Designing a minibinder for a DUF3168 domain-containing protein

The target is a DUF3168 domain-containing protein from Microbacterium.

Target sequence: MTSWLTDERQEVADLLTEAGFSGTVHVPSVPLPPLAMVLPGSPYLDEGELFGERAMRLDIWVVAGQGDTPSLADGLDEQIAGIVQTLEGDGITVESVAQPITWKPANGSENLVSIISVRLLVRPPALTT

Starting binder sequence: SEELSEKELEIMESIMQFLDMVMQMAEMYENGDENVTEEMLKRAEDSFYNFVEEELEELEEEQ

The two are predicted to dock like this:
Amino acid sequence: MTSWLTDERQEVADLLTEAGFSGTVHVPSVPLPPLAMVLPGSPYLDEGELFGERAMRLDIWVVAGQGDTPSLADGLDEQIAGIVQTLEGDGITVESVAQPITWKPANGSENLVSIISVRLLVRPPALTT
Amino acid sequence: SEELSEKELEIMESIMQFLDMVMQMAEMYENGDENVTEEMLKRAEDSFYNFVEEELEELEEEQ
């Protein structure tokens, strides 16, 4: 049985994948850019706006490949723009997009990564069971 | 190691890779990388702890 929190993250990952971005709720051991890892945010759960709702925050790690081409930064910008548009089109609030950093997976090349922090309203199942 | 299920191994590998991501960010912060702020590092650390807690809870439910 998957936790309801993981189910909510999976819905966001599926949304991104359907829009053409490789969304996942895991951190793959061999990341294959372009990739969007939909991870818990901080604070993960907070007060909501209506009865029965909670605010859920996610940090989406957007990974662009690393290489010799000068277009990698442009590629990351396009990826971020598309992801933001997709999320906001589904009613998810984008709170921030961090400046890119580098990440080097073990036995791999450096990748550019940007973290998109988002907030969405969710309905925990505790009131129904 | 043979006693871990495929799901348990996948979760452990994901946790270790996430930890590696956070540790690299911490190293950048310690080295004065201007793109890594204290706030970014704290958020990444909190994100990691929330991820681990959620994944371990899933393992307990599945046995």

Every structure and every effect on binding described here is a computational prediction, and none is measured.

After A44K, how well does the starting binder bind?

Prediction: Probably less well than before. Ala44, in the binder's second helix, only grazes target Trp61. Lysine reaches target Trp61 and Ile115 and forms a salt bridge with Asp59, while binder Gln24 loses contact with target Trp103. Burying a charged group may cost more than the bridge repays. The starting design remains the incumbent, the best so far and the base for each new variant.

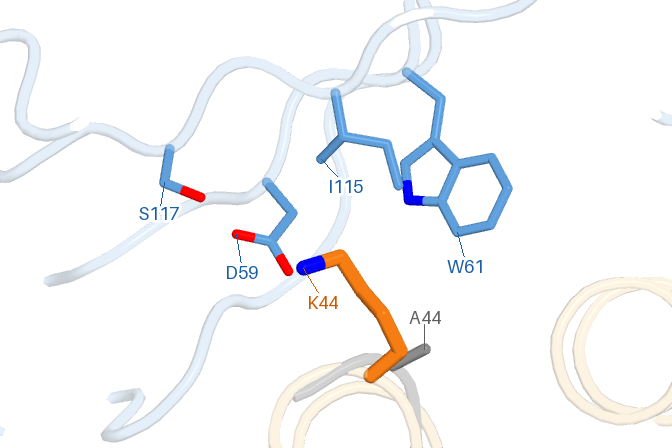
A44K near target Asp59, Trp61 and Ile115, with the old side chain gray, the new one orange and target residues blue. Throughout, dashed lines are the polar contacts of just the one model drawn; the discussion ignores those that don't recur across predictions.

Is M40F with L56E expected to gain affinity?

Prediction: No, the pair reduces it. In the second helix, Met40 brushes target Ala98, Gln99 and Ile101, whereas phenylalanine rests against Ala98, Ile101 and Ile115. Position 56 has no lasting target contact with either residue. The contacts do not explain the loss, and either edit could be responsible.

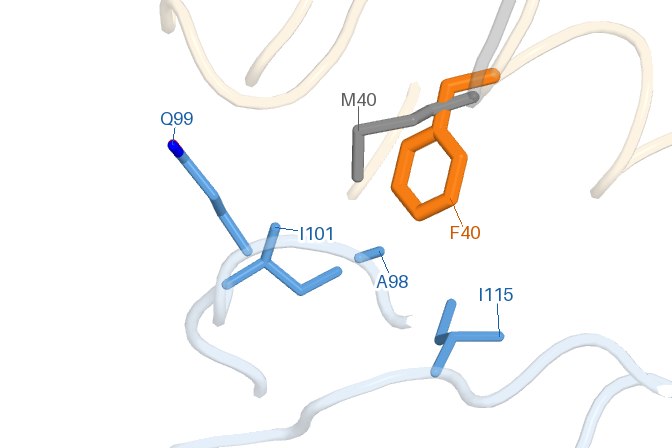
M40F with target Ala98, Gln99, Ile101 and Ile115.

Would D33N with S47G be a step backward?

Prediction: No, a step forward. Loop position 33 stays off the target. Ser47, in the second helix, hydrogen-bonds to the backbone of target Pro40, while glycine only skims Pro40 and Gly41. Binder Met28 shifts from target Thr102 to Ile101, and binder Asn35 and Met40 settle against target Gln99 and Ala98. Removing a side chain may let the helix seat differently, though neither edit is tested alone. Both enter the incumbent.

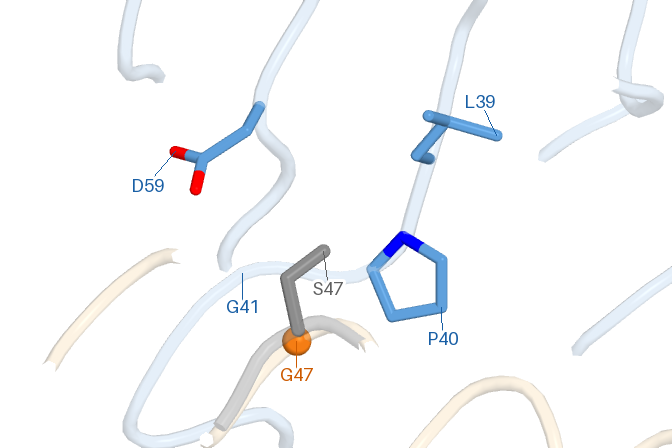
S47G with target Leu39, Pro40, Gly41 and Asp59.

How well does the binder bind after F18V?

Prediction: Probably less well than the incumbent. Phe18, in the first helix, lies against target Val27 and Leu39. Valine keeps both partners, but its smaller side chain presumably covers this hydrophobic patch less fully.

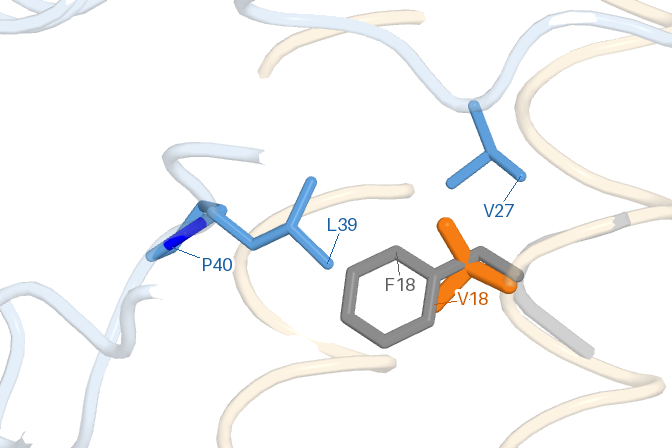
F18V with target Val27, Leu39 and Pro40.

Is I15T expected to be a gain-of-affinity substitution?

Prediction: No, affinity is essentially unchanged. Neither isoleucine nor threonine at this first-helix position engages the target, so the incumbent stands.

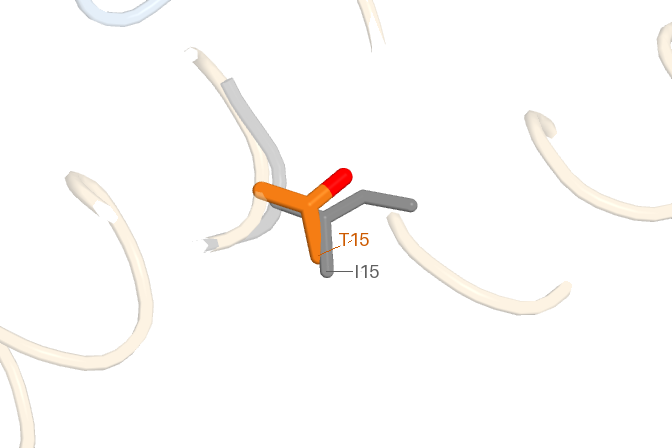
I15T, with no target residue close enough to draw.

Would E53K set this binder back?

Prediction: No, it is more like standing still. The edit reverses a charge on the second helix, but neither residue has a steady partner on the target.

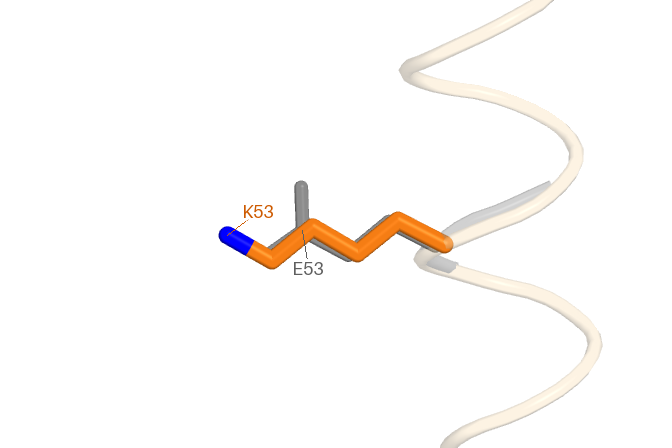
E53K, with no target residue near enough to show.

After N35D and D46P, how well does this binder bind?

Prediction: Probably less well than before. Loop residue Asn35 touches target Gln99 and hydrogen-bonds to the backbone of Pro100. Aspartate, whose charged side chain cannot donate a hydrogen bond, bonds to Gln99 instead. Proline at 46 still touches target Ser42 but loses Asp46's hydrogen bond to it, and may distort the second helix. Either edit could account for the decline.

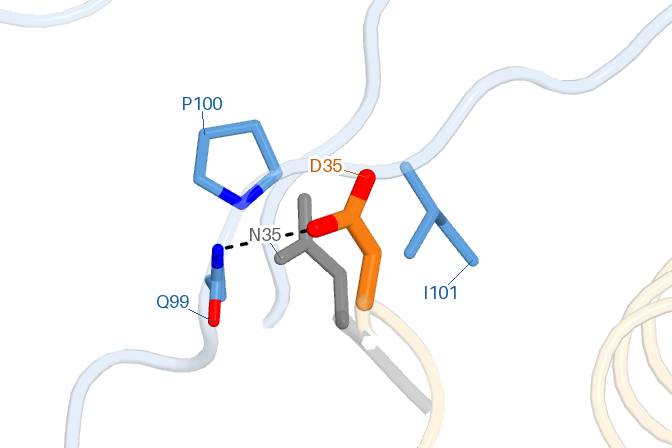
N35D with target Gln99, Pro100 and Ile101.

Does E58F raise the predicted affinity?

Prediction: No, it stays about the same. Glu58, late in the second helix, leans on target Thr2, while phenylalanine finds no stable contact. That glutamate contact apparently contributes little.

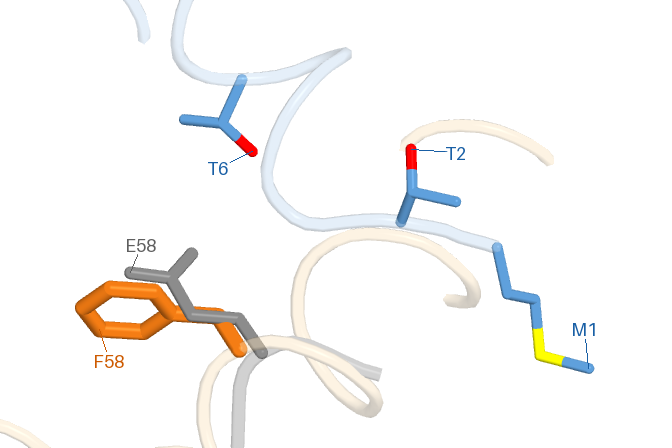
E58F with target Met1, Thr2 and Thr6.

Would M28F with M40F be a step backward?

Prediction: Yes, binding worsens. In the first helix, Phe28 keeps methionine's contact with target Ile101 and adds Thr102. Phe40 keeps target Ala98 and adds Ile115, but binder Arg43 loses its hydrogen bond to the backbone of target Ser42. Both variants containing M40F fare worse, which suggests the ring fits poorly, although it is never tested alone.

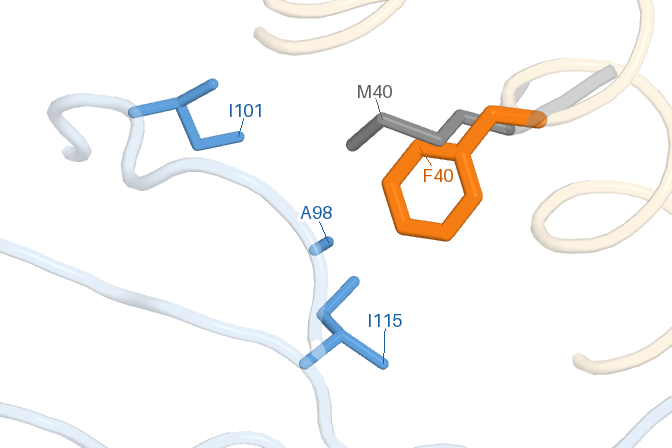
M40F with target Ala98, Ile101 and Ile115.

With E13D and E61D, how well does the binder bind?

Prediction: Probably about as well as before. First-helix position 13 just brushes target Ser29 with either acid. Near the binder's C-terminus, Glu61 grazes target Met1, Thr2 and Ser3, and the shorter aspartate loses even that. There seems to be little here to lose.

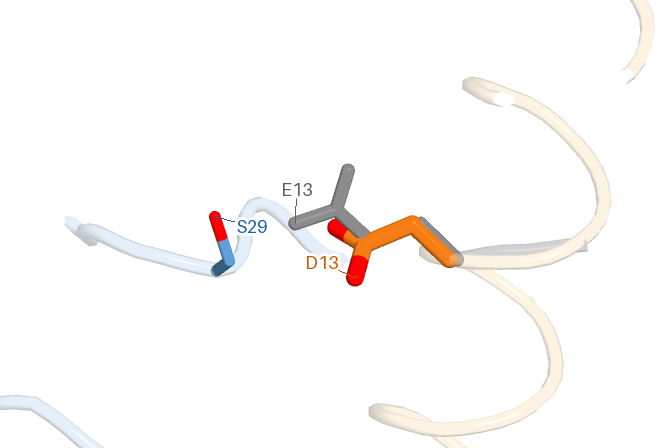
E13D with target Ser29.

Is F51I a gain-of-affinity substitution in the model?

Prediction: No, it lowers affinity. Phe51, in the second helix, spans target Arg9, Leu39 and Pro40, but isoleucine keeps only Pro40. Binder Asn50 also loses its hydrogen bond to the backbone of target Gly41. The site appears to need the breadth of a ring as well as hydrophobicity.

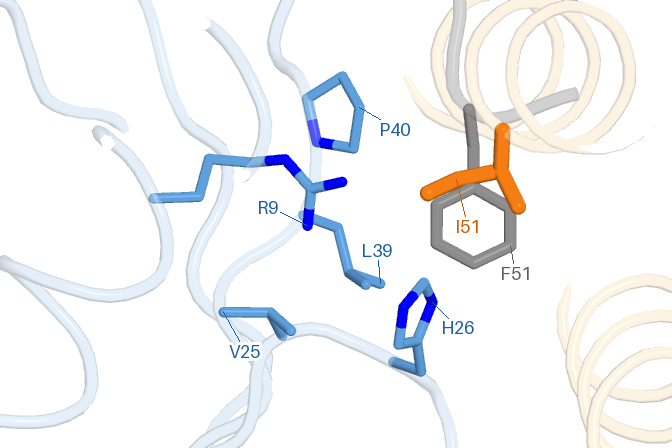
F51I with target Arg9, Val25, His26, Leu39 and Pro40.

Would E13N cost this binder ground?

Prediction: No, it stays roughly level. Asparagine, like glutamate, makes only glancing contact with target Ser29, so the charge here seems unimportant.

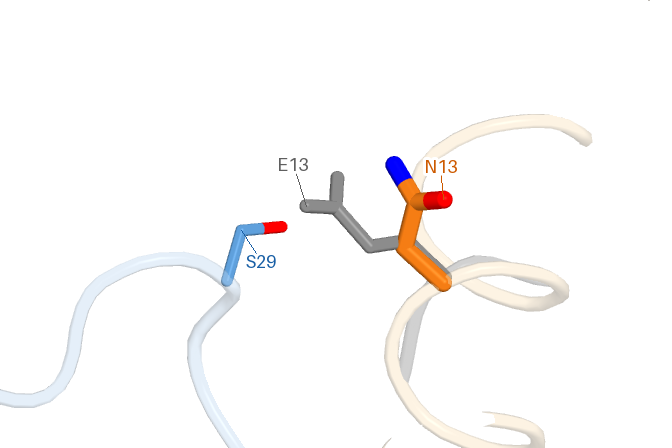
E13N with target Ser29.

After M28Q and E58D, how well does this binder bind?

Prediction: Probably better than before. Gln28 trades methionine's contact with target Ile101 for hydrogen bonds to the backbone and side chain of Thr102, as binder Met25 and Val36 take up Ile101. Asp58 exchanges glutamate's contact with target Thr2 for hydrogen bonds to Ser3 and Thr6. An amide suits exposed strand backbone, and a short acid suits nearby hydroxyls, so either edit may help. Both are carried forward.

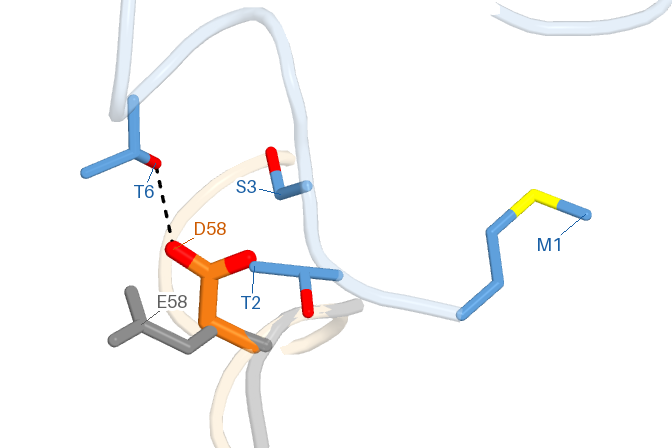
E58D with target Met1, Thr2, Ser3 and Thr6.

Is F51K expected to improve affinity?

Prediction: No, affinity falls. Lysine keeps target Arg9 and Pro40 and hydrogen-bonds to His26, but it gives up Leu39 and puts a positive charge beside Arg9. Repulsion may contribute, yet isoleucine also fares worse and also loses Leu39, pointing to the missing ring as the common cause.

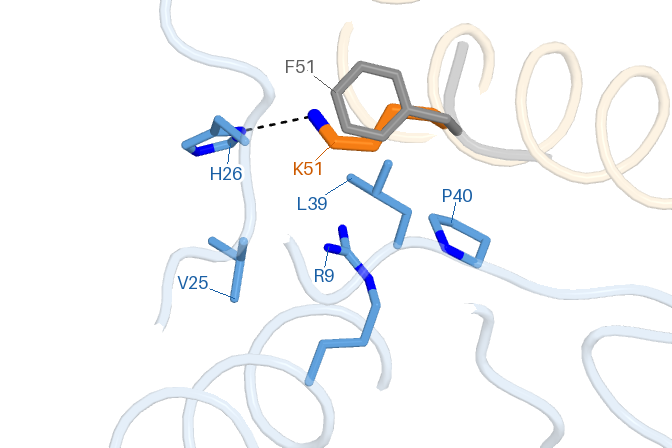
F51K with target Arg9, Val25, His26, Leu39 and Pro40.

Would M25F with E55R be a step backward?

Prediction: Yes, binding worsens sharply. First-helix Phe25 retains methionine's contacts with target Trp61 and Ile101 and adds Ile115. In the second helix, Glu55 forms a salt bridge with target Arg9, whereas arginine has no steady partner. Binder Phe51 also loses target Arg9, and binder Glu54 loses target Leu5. The charge reversal is a plausible cause, but crowding by Phe25 cannot be excluded.

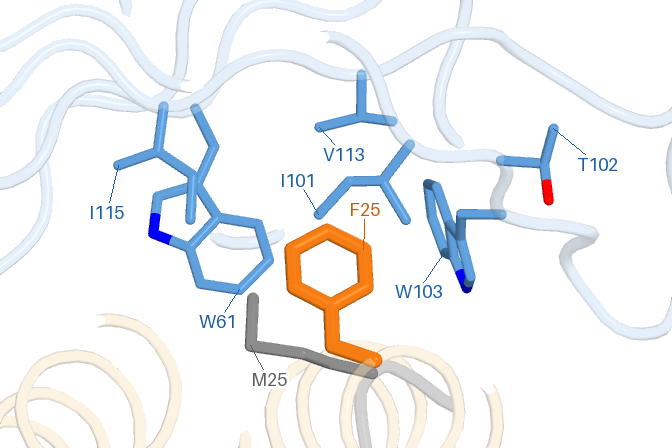
M25F with target Trp61, Ile101, Thr102, Trp103, Val113 and Ile115.

How well does the binder bind after E61L?

Prediction: Probably better than the incumbent. Where glutamate only grazes target Met1, Thr2 and Ser3, leucine nestles against them, and binder Asp58 gains packing with target Thr6. A nonpolar side chain likely covers the target's N-terminus better than an acid that prefers water. The edit is kept.

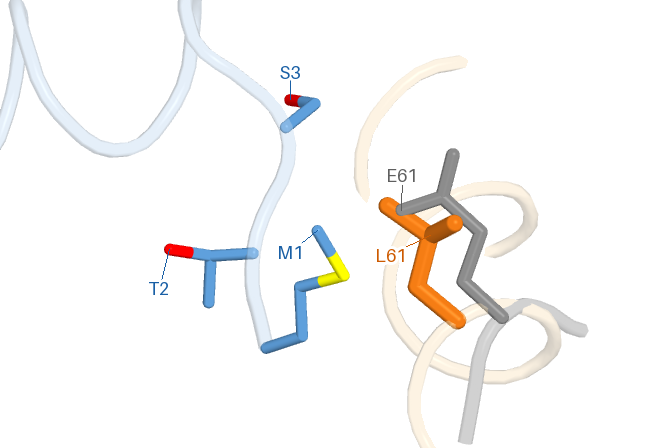
E61L with target Met1, Thr2 and Ser3.

Is K7E predicted to be a gain-of-affinity substitution?

Prediction: No, affinity hardly moves. Position 7, early in the first helix, has no lasting target contact with either charge. Binder Glu62 gains a contact with target Met1, without evident benefit, and the incumbent stays.

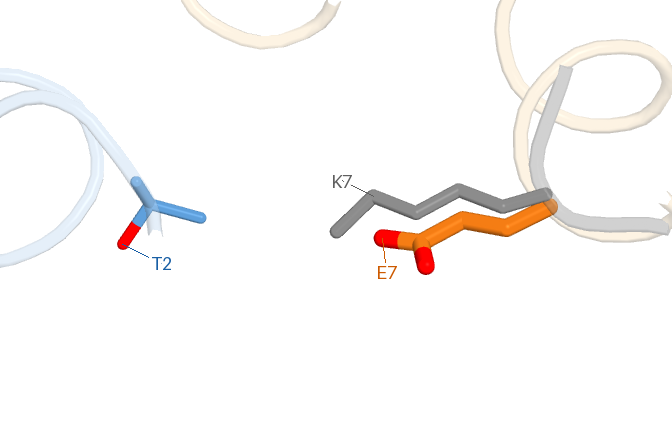
K7E with target Thr2.

The best design carries M28Q, D33N, S47G, E58D and E61L. It is predicted to bind far better than the start, with a confidently modelled interface.

Final binder sequence: SEELSEKELEIMESIMQFLDMVMQMAEQYENGNENVTEEMLKRAEDGFYNFVEEELEDLELEQ

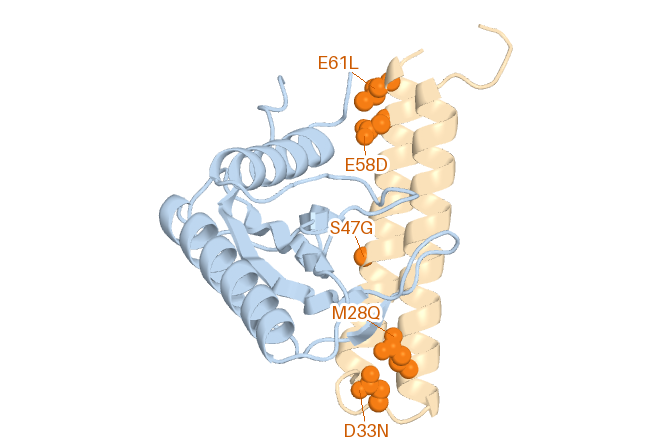
The final complex, with the target pale blue, the binder pale orange and side chains that differ from the start as orange spheres.

The predictions favor a hydrophobic center with fitted polar edges. Binder Phe18 and Phe51 cover target Leu39 and its neighbors, and both appear to need their rings. Binder Met21 and Met25 lie against target Trp61. Binder Glu54 and Glu55 form salt bridges with target Arg9, which argues for acids there. Leucine is favored at binder position 61, against the target's N-terminus.

With less certainty, because their edits come in pairs, the predictions favor binder Gln28 beside target Thr102, Asp58 beside target Ser3 and Thr6, and Gly47 beside target Pro40. They also favor keeping the hydrogen bonds of binder Asn35 and Asp46. Binder positions 7, 13, 15 and 53 tolerate the edits tried. The predictions advise against lysine at 44, smaller side chains at 18 or 51, positive charge near target Arg9 and, tentatively, new aromatic bulk at 25, 28 or 40, even where it adds contacts.